Biochemist: The target is a hemin receptor from Burkholderiales, and our binder is a nanobody. The surface it covers is mostly helical, with small residues, greasy patches and a few acids. The sequences, each numbered straight along its chain, are as follows.

Target, hemin receptor: MDQQTITLVQDSWAKVIPIAPAAGALFYANLFEADPSLKALFKGDMTQQASKLMQMINAAVAKLDDLDSLVPVLQQLGQRHSTYGVQPAHYDTVGAALLKTIEQGLGPAFTPATKEAWASVYGLIASVMMAETNAKA
Starting nanobody: QVQLAETGGGLVQPGGARTLSCAASESVSMLSALGWYRQAPGKPRELVAEITVVGRITYGDSLKGRFTISRDNAANTVNLQMNNLAPEDTALYYCNARKRYVGGIKDYWGQGTQVTVSS

Backbone model:
Amino acid sequence: MDQQTITLVQDSWAKVIPIAPAAGALFYANLFEADPSLKALFKGDMTQQASKLMQMINAAVAKLDDLDSLVPVLQQLGQRHSTYGVQPAHYDTVGAALLKTIEQGLGPAFTPATKEAWASVYGLIASVMMAETNAKA
Amino acid sequence: QVQLAETGGGLVQPGGARTLSCAASESVSMLSALGWYRQAPGKPRELVAEITVVGRITYGDSLKGRFTISRDNAANTVNLQMNNLAPEDTALYYCNARKRYVGGIKDYWGQGTQVTVSS
């Protein structure tokens, strides 16, 4: 992953952190506006589920410059999501909701370059998480 | 937009060996999967080998362990070592890359490199 992509994601995420509770609420609203059927995958407190997702994104963003340490964590998360019935299309919908949430939180600071950087990083994360779900014997 | 360029094709005698290389315009570590497919005249394109972002490798059923795929992150290439080539391996060999975007996954293809095995 190139340094410019890492910098764009880390710098923009640092601006979202101070509004993390609002960002979590926006993410939940954006996700279920896009696909209301996804509510079935979030069993339990929806505020807690969105908060957990925001915490995992924060941890992954912090380690973008150390991908070797990130891959095993993402593989384990992918295995857990597969047992909950998460499908590849669900990762796409989540990614779109995430990008919309960051756009809403950053406003004009969400430049086209920042958007592309987030899309690429999310795509890589999702690919690593899904790669182990296809490993069943 | 991922651009792929294959090299290493050509004429080879039966029993010979050849290495195909594919250079990618984006970092290969950012791609969900990289692979090689082949298409012989009058036949559908078939998988030869694929390596995922986590290093999982899948080979096509007909290769009988003669081919080895590898990814070189430093050189930004995906390579196919082909050994003990037979006339049945004559085909146009395509490099393939899969990249996941937020809206889904997209396939990218090279123009192909011809491998011809003649007696």

What should a binder notice here?

Structural biologist: Small residues such as G95, A119, S120 and G123 leave shallow space between helices. L67, L99, L124 and V128 offer grease, while D92 and E116 carry negative charge. Both the structures and the outcomes we discuss are computed: each verdict condenses how a prediction model sees the interface, and nothing here was measured at the bench.

Biochemist: Take two mutations together, R to F at position 56 in CDR2 and V to N at position 102 in CDR3. What do the old residues touch?

Structural biologist: That can't be said, because the model doesn't settle on a docking for the starting design. The double mutant ranks worse, so the parent sequence stays. Its docking is just as uncertain, so no contact explains the drop, and the two changes can't be separated.

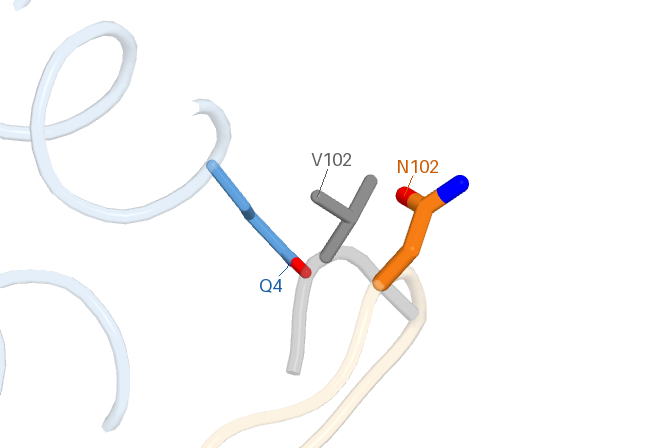
V to N at position 102, with the old side chain in gray, the new one in orange and target residue Q4 in blue; the old binder is laid onto the new pose. The close-ups each come from a single predicted structure, whose polar contacts are dashed; a bond that most other predictions lack is treated as absent in the text.

Biochemist: Then V to K at position 102 alone, again with no reliable contacts for the valine?

Structural biologist: This mutation is computed to be unfavorable, and the parent sequence is kept. The docking remains unsettled, so the contacts offer no reason. Still, lysine is tested by itself here, so the lower rank belongs to it.

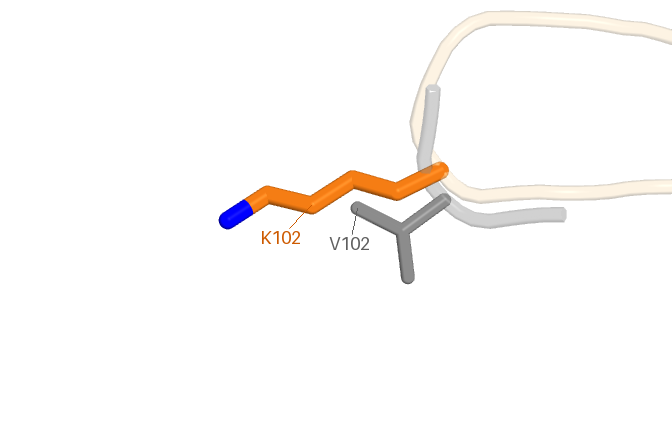
V to K at position 102, with the old binder laid onto the new pose and no target residue close enough to be drawn.

Biochemist: Next door, Y to M at position 101. The tyrosine's contacts are equally unclear?

Structural biologist: They are. With methionine the modelled interaction gets stronger, and the mutation joins the parent sequence. The docking is now readable: M101 rests against the target's A119 and S120. Perhaps a slim, flexible, greasy chain suits these small residues better than a bulky ring.

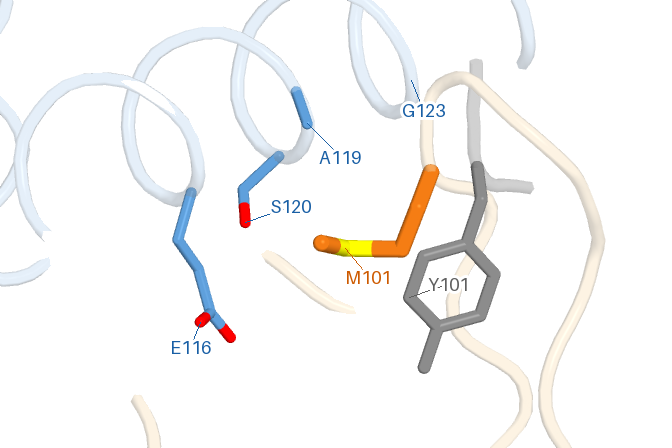
Y to M at position 101, with target residues E116, A119, S120 and G123.

Biochemist: Now CDR1: M to F at position 30 with S to T at position 32. In the parent, M30 lies against M1 and S120, and S32 hydrogen-bonds to S127.

Structural biologist: The pair ranks about level with the parent sequence, which is left unchanged. F30 contacts M1 and L124, and T32 keeps the bond to S127. R56 gains a hydrogen bond to the backbone of A131, while S29 loses one to the backbone of M1. Those exchanges may roughly cancel; threonine, like serine, has a hydroxyl.

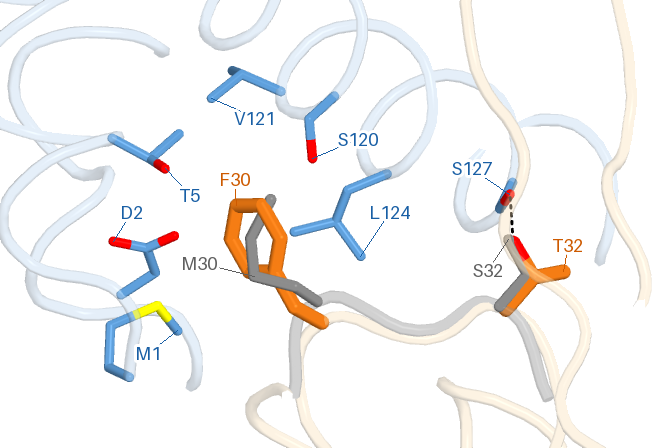
M to F at position 30 and S to T at position 32, with target residues including M1, S120, L124 and S127.

Biochemist: Three at once: M to L at position 30, V to M at position 54 and R to L at position 56. V54 sits among Q75, V128 and A131, and R56 only grazes E132 and T133.

Structural biologist: The modelled interaction gets much weaker, so none is adopted. The docking is no longer settled, leaving no new contacts to read. One possible factor is the longer methionine crowding V54's site, but the three mutations can't be told apart.

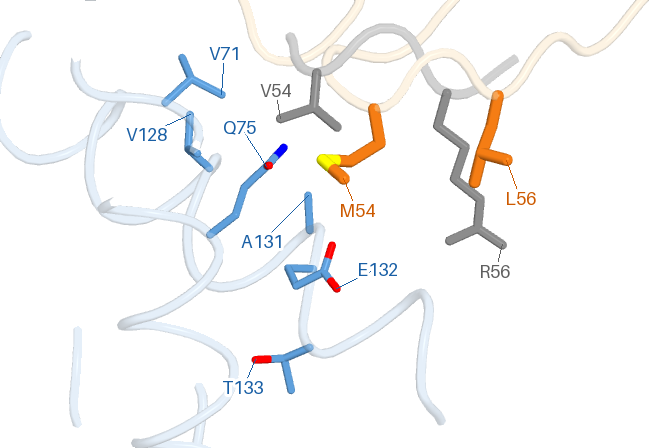
V to M at position 54 and R to L at position 56, with target residues including Q75, V128, A131 and E132.

Biochemist: What about T to N at position 52 with R to E at position 100? T52 has no lasting contact, whereas R100 forms a salt bridge with D92 and lies against G123 and M130.

Structural biologist: Together they rank far worse, and the parent sequence stands. The model loses its clear docking. Glutamate would set a negative charge near D92's own, a likely cause, though T52N changes too.

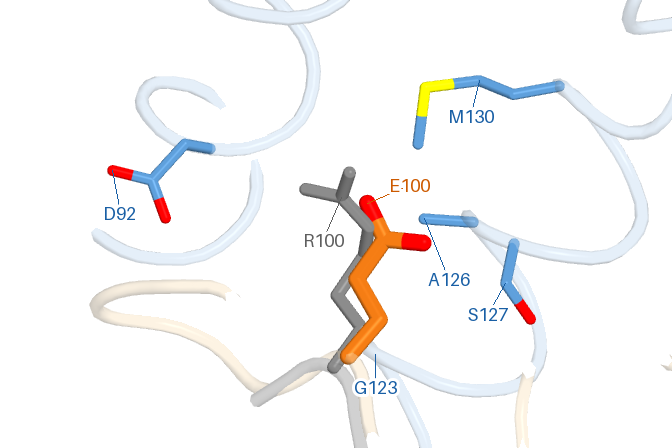
R to E at position 100, with target residues including D92, G123 and M130.

Biochemist: Consider R to N at position 56 and V to D at position 102. R56 still makes only slight contact with E132 and T133. V102 nestles among G95, L99, A119 and Y122, and its backbone hydrogen-bonds with that of A119.

Structural biologist: That pair is computed to be highly unfavorable, and V102 and R56 both remain. No dependable docking survives. A charged aspartate probably suits that largely greasy pocket poorly, although R56N may contribute.

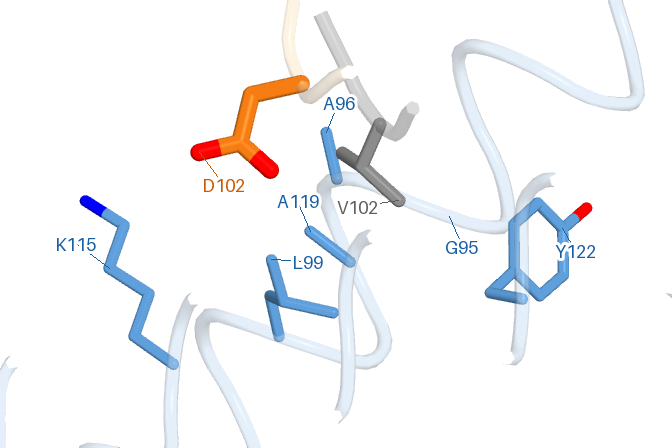
V to D at position 102, laid onto the earlier design's pose, with target residues including G95, L99, A119 and Y122.

Biochemist: S to A at position 29 plus R to L at position 56? S29 hydrogen-bonds to the backbone of M1, and R56 has those same slight contacts.

Structural biologist: A large drop in rank, so the parent sequence is unchanged. The docking becomes uncertain again. Alanine can't replace the serine's side-chain hydrogen bond, which may matter, but leucine removes a positive charge in the same round.

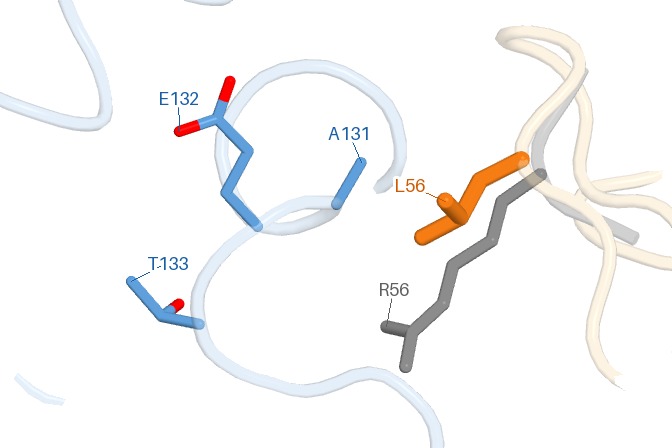
R to L at position 56, with target residues A131, E132 and T133.

Biochemist: A single mutation, S to G at position 32, where serine bonds to S127.

Structural biologist: It ranks worse and isn't kept. The model can't place this variant with confidence. Glycine has no side chain to make that hydrogen bond, which plausibly accounts for the loss.

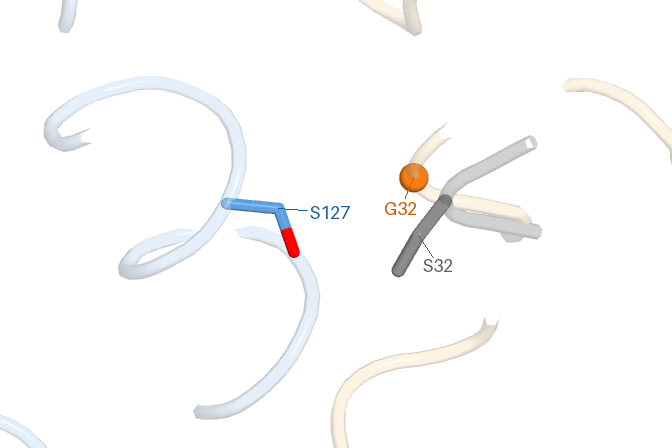
S to G at position 32, with target residue S127.

Biochemist: Back to position 101, M to L. The methionine touches A119 and S120.

Structural biologist: With leucine, the modelled interaction gets weaker, so M101 remains. There is no firm docking to compare. Leucine is greasy too, so grease alone doesn't seem enough; its branched shape may fit less well.

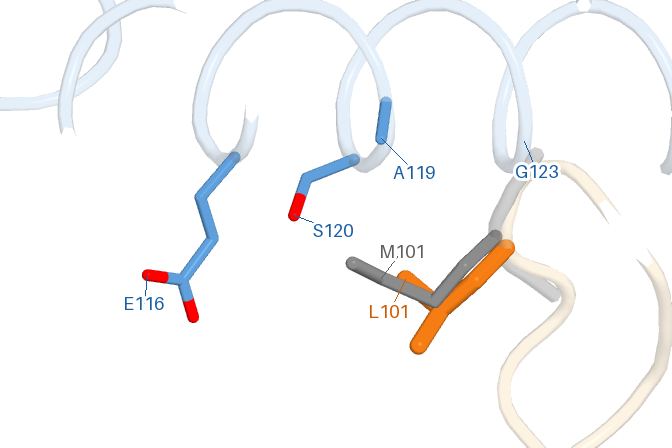
M to L at position 101, with target residues E116, A119, S120 and G123.

Biochemist: M to Y at position 30 together with T to I at position 52. M30 contacts M1 and S120; T52 has no steady partner.

Structural biologist: This pair ranks better, and both mutations enter the parent sequence. Y30 now reaches M1, L67 and L124 and hydrogen-bonds to the backbone of L64, while I52 just brushes A131. S29 loses its bond to the backbone of M1, and V53 its contact with L124. Tyrosine's mix of ring and hydroxyl is the likelier source of the gain, but the round doesn't isolate it.

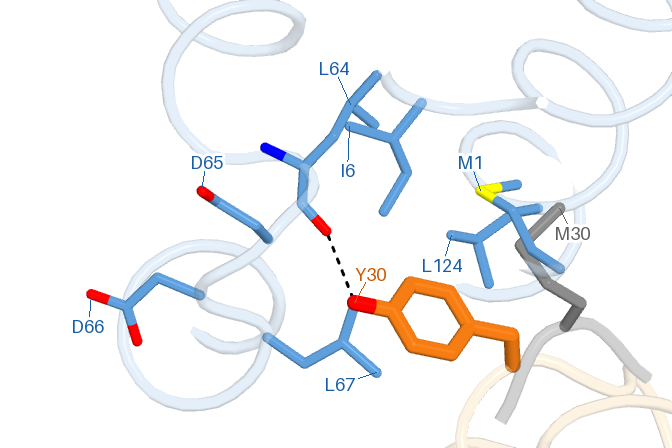
M to Y at position 30, with target residues including M1, L64, L67 and L124.

Biochemist: Does M to Y at position 101 make sense in this new background? M101 still lies on A119 and S120.

Structural biologist: It is computed to be unfavorable, and the methionine stays. Y101 keeps S120 but loses A119, perhaps because the rigid ring is too bulky for this spot.

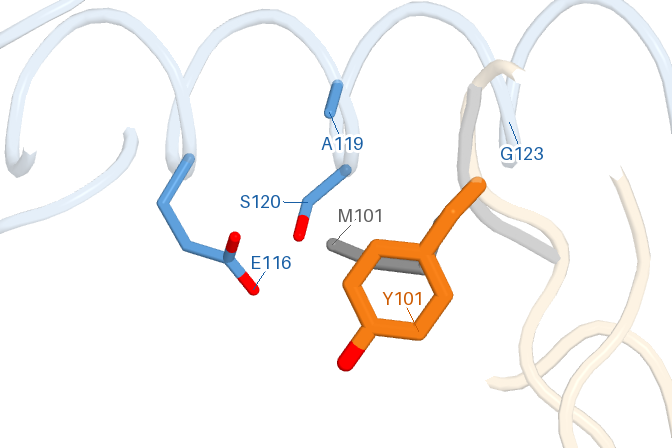
M to Y at position 101, with target residues E116, A119, S120 and G123.

Biochemist: Another triple: V to H at position 54, R to V at position 56 and R to V at position 100. V54 contacts Q75, V128 and A131; R56 lightly meets A131, N134 and A135; R100 pairs with D92 and covers G123 and M130.

Structural biologist: The variant falls far down the ranking, so all three old residues are retained. Its docking is unresolved. Valine can't form the salt bridge to D92, a probable part of the loss, but the shares of the three are unknown.

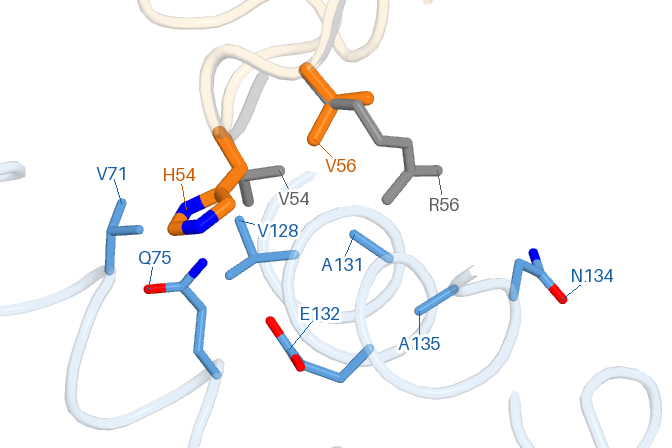
V to H at position 54 and R to V at position 56, laid onto the earlier design's pose, with target residues including Q75, V128, A131 and N134.

Biochemist: K to R at position 106, where the lysine has no steady target contact?

Structural biologist: The modelled interaction gets stronger, and R106 is carried forward. It forms a salt bridge with E116. Both side chains are positive, but arginine's larger charged group may reach the acid more readily.

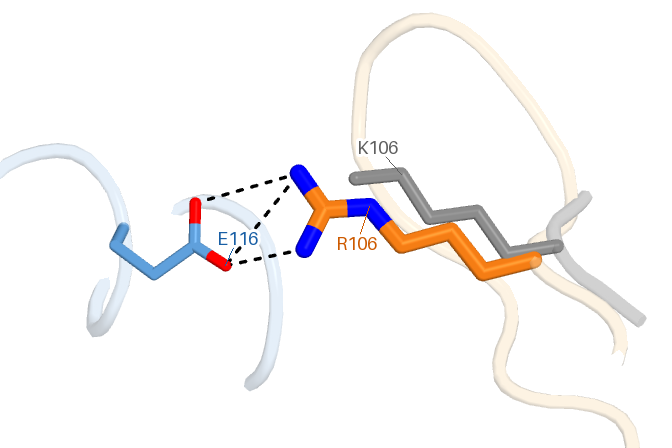
K to R at position 106, with target residue E116.

Biochemist: With R106 in place, try M to L at position 101 again. M101 is still against A119 and S120.

Structural biologist: Much worse in rank this time, and M101 is kept. L101 holds S120 but not A119. The backbone hydrogen bond between V102 and A119 disappears, as does R106's salt bridge with E116. Leucine's different shape may disturb the neighboring loop.

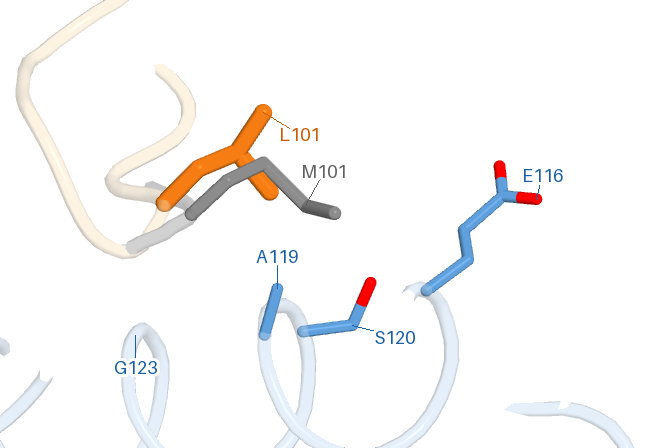
M to L at position 101 in the later parent sequence, with target residues E116, A119, S120 and G123.

Biochemist: I to F at position 52? The isoleucine only skims A131.

Structural biologist: That is computed to be strongly unfavorable, so I52 stays. F52 has no lasting target contact. The larger ring may not fit, though losing one slight touch hardly explains so big a fall.

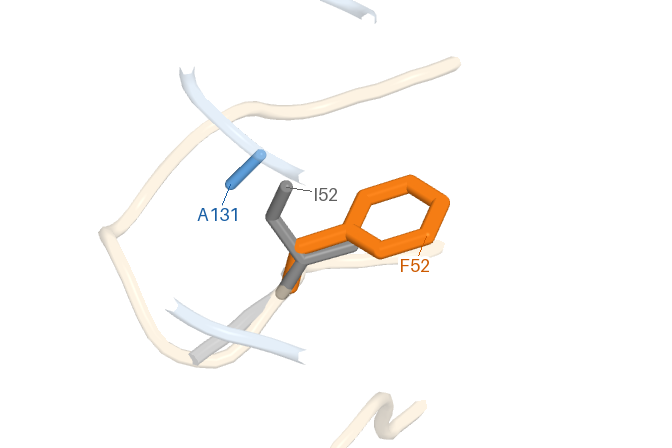
I to F at position 52, with target residue A131.

Biochemist: Three more together: S to G at position 29, R to K at position 98 and D to E at position 107. S29 has a light contact with L67; the other two have no steady one.

Structural biologist: The trio ranks better, and all three are adopted. Yet the listed contacts are the same: G29 still lightly meets L67, and K98 and E107 remain without steady partners. The contacts don't explain the gain, nor show which mutation brings it.

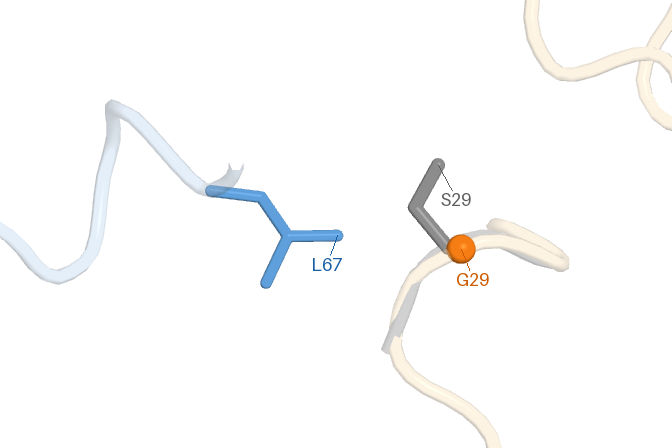
S to G at position 29, with target residue L67.

Biochemist: And G to L at position 29, given the glycine's light touch on L67?

Structural biologist: The modelled interaction gets far weaker, and G29 is retained. L29 shifts its slight contact to L124, and K99 gains a hydrogen bond to S120. Leucine's bulk may be awkward here, but the contacts don't clearly account for the size of the drop.

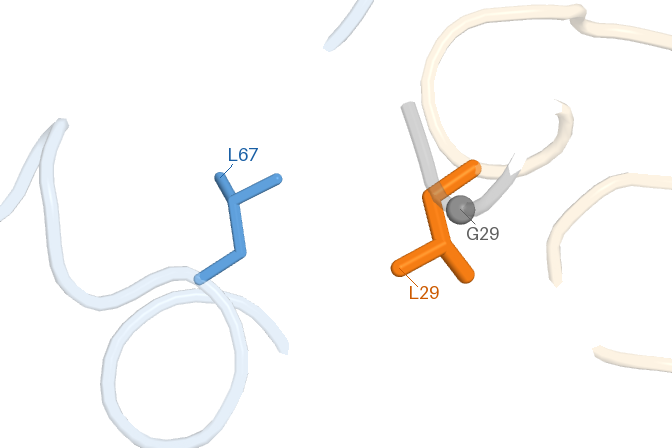
G to L at position 29, with target residue L67.

Biochemist: So which design comes out on top?

Structural biologist: The parent sequence as it now stands, with Y30, I52, M101, R106, G29, K98 and E107 added to the start. It ranks far better than the starting design, with a confidently predicted interface.

Best design: QVQLAETGGGLVQPGGARTLSCAASESVGYLSALGWYRQAPGKPRELVAEIIVVGRITYGDSLKGRFTISRDNAANTVNLQMNNLAPEDTALYYCNAKKRMVGGIREYWGQGTQVTVSS

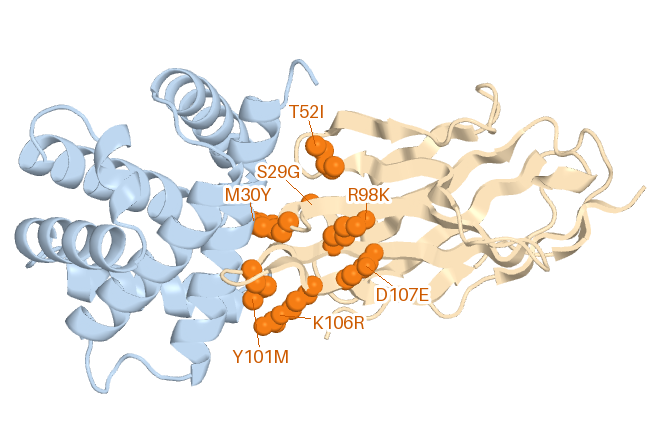
The whole final complex, with the target in pale blue, the binder in pale orange and the side chains that differ from the start as orange spheres.

Biochemist: What does this target want from a binder?

Structural biologist: In CDR3, the predictions favor a methionine at position 101 against A119 and S120, over both tyrosine and leucine. They favor valine at 102, in the pocket of G95, A96, L99, A119 and Y122: lysine alone ranks worse, and asparagine and aspartate do so in pairs. Positive charge suits 100, facing D92, though its replacements were never tested alone. At 106, arginine outranks lysine and meets E116.

Biochemist: And the other loops?

Structural biologist: In CDR1, tyrosine at 30 looks promising beside M1, L67 and L124, but it arrived with I52. A small hydroxyl residue suits 32, facing S127. Position 29 accepts glycine, while leucine fares badly. In CDR2, valines at 53 and 54 supply greasy contact, and R56 hydrogen-bonds to the backbone of A131; changes at 54 and 56 came only in combinations, so their separate worth is open. At 52, avoid phenylalanine. Above all, the predictions advise against acids at 100 or 102 and bulk at 29, with some doubt about the acids because each had a companion mutation.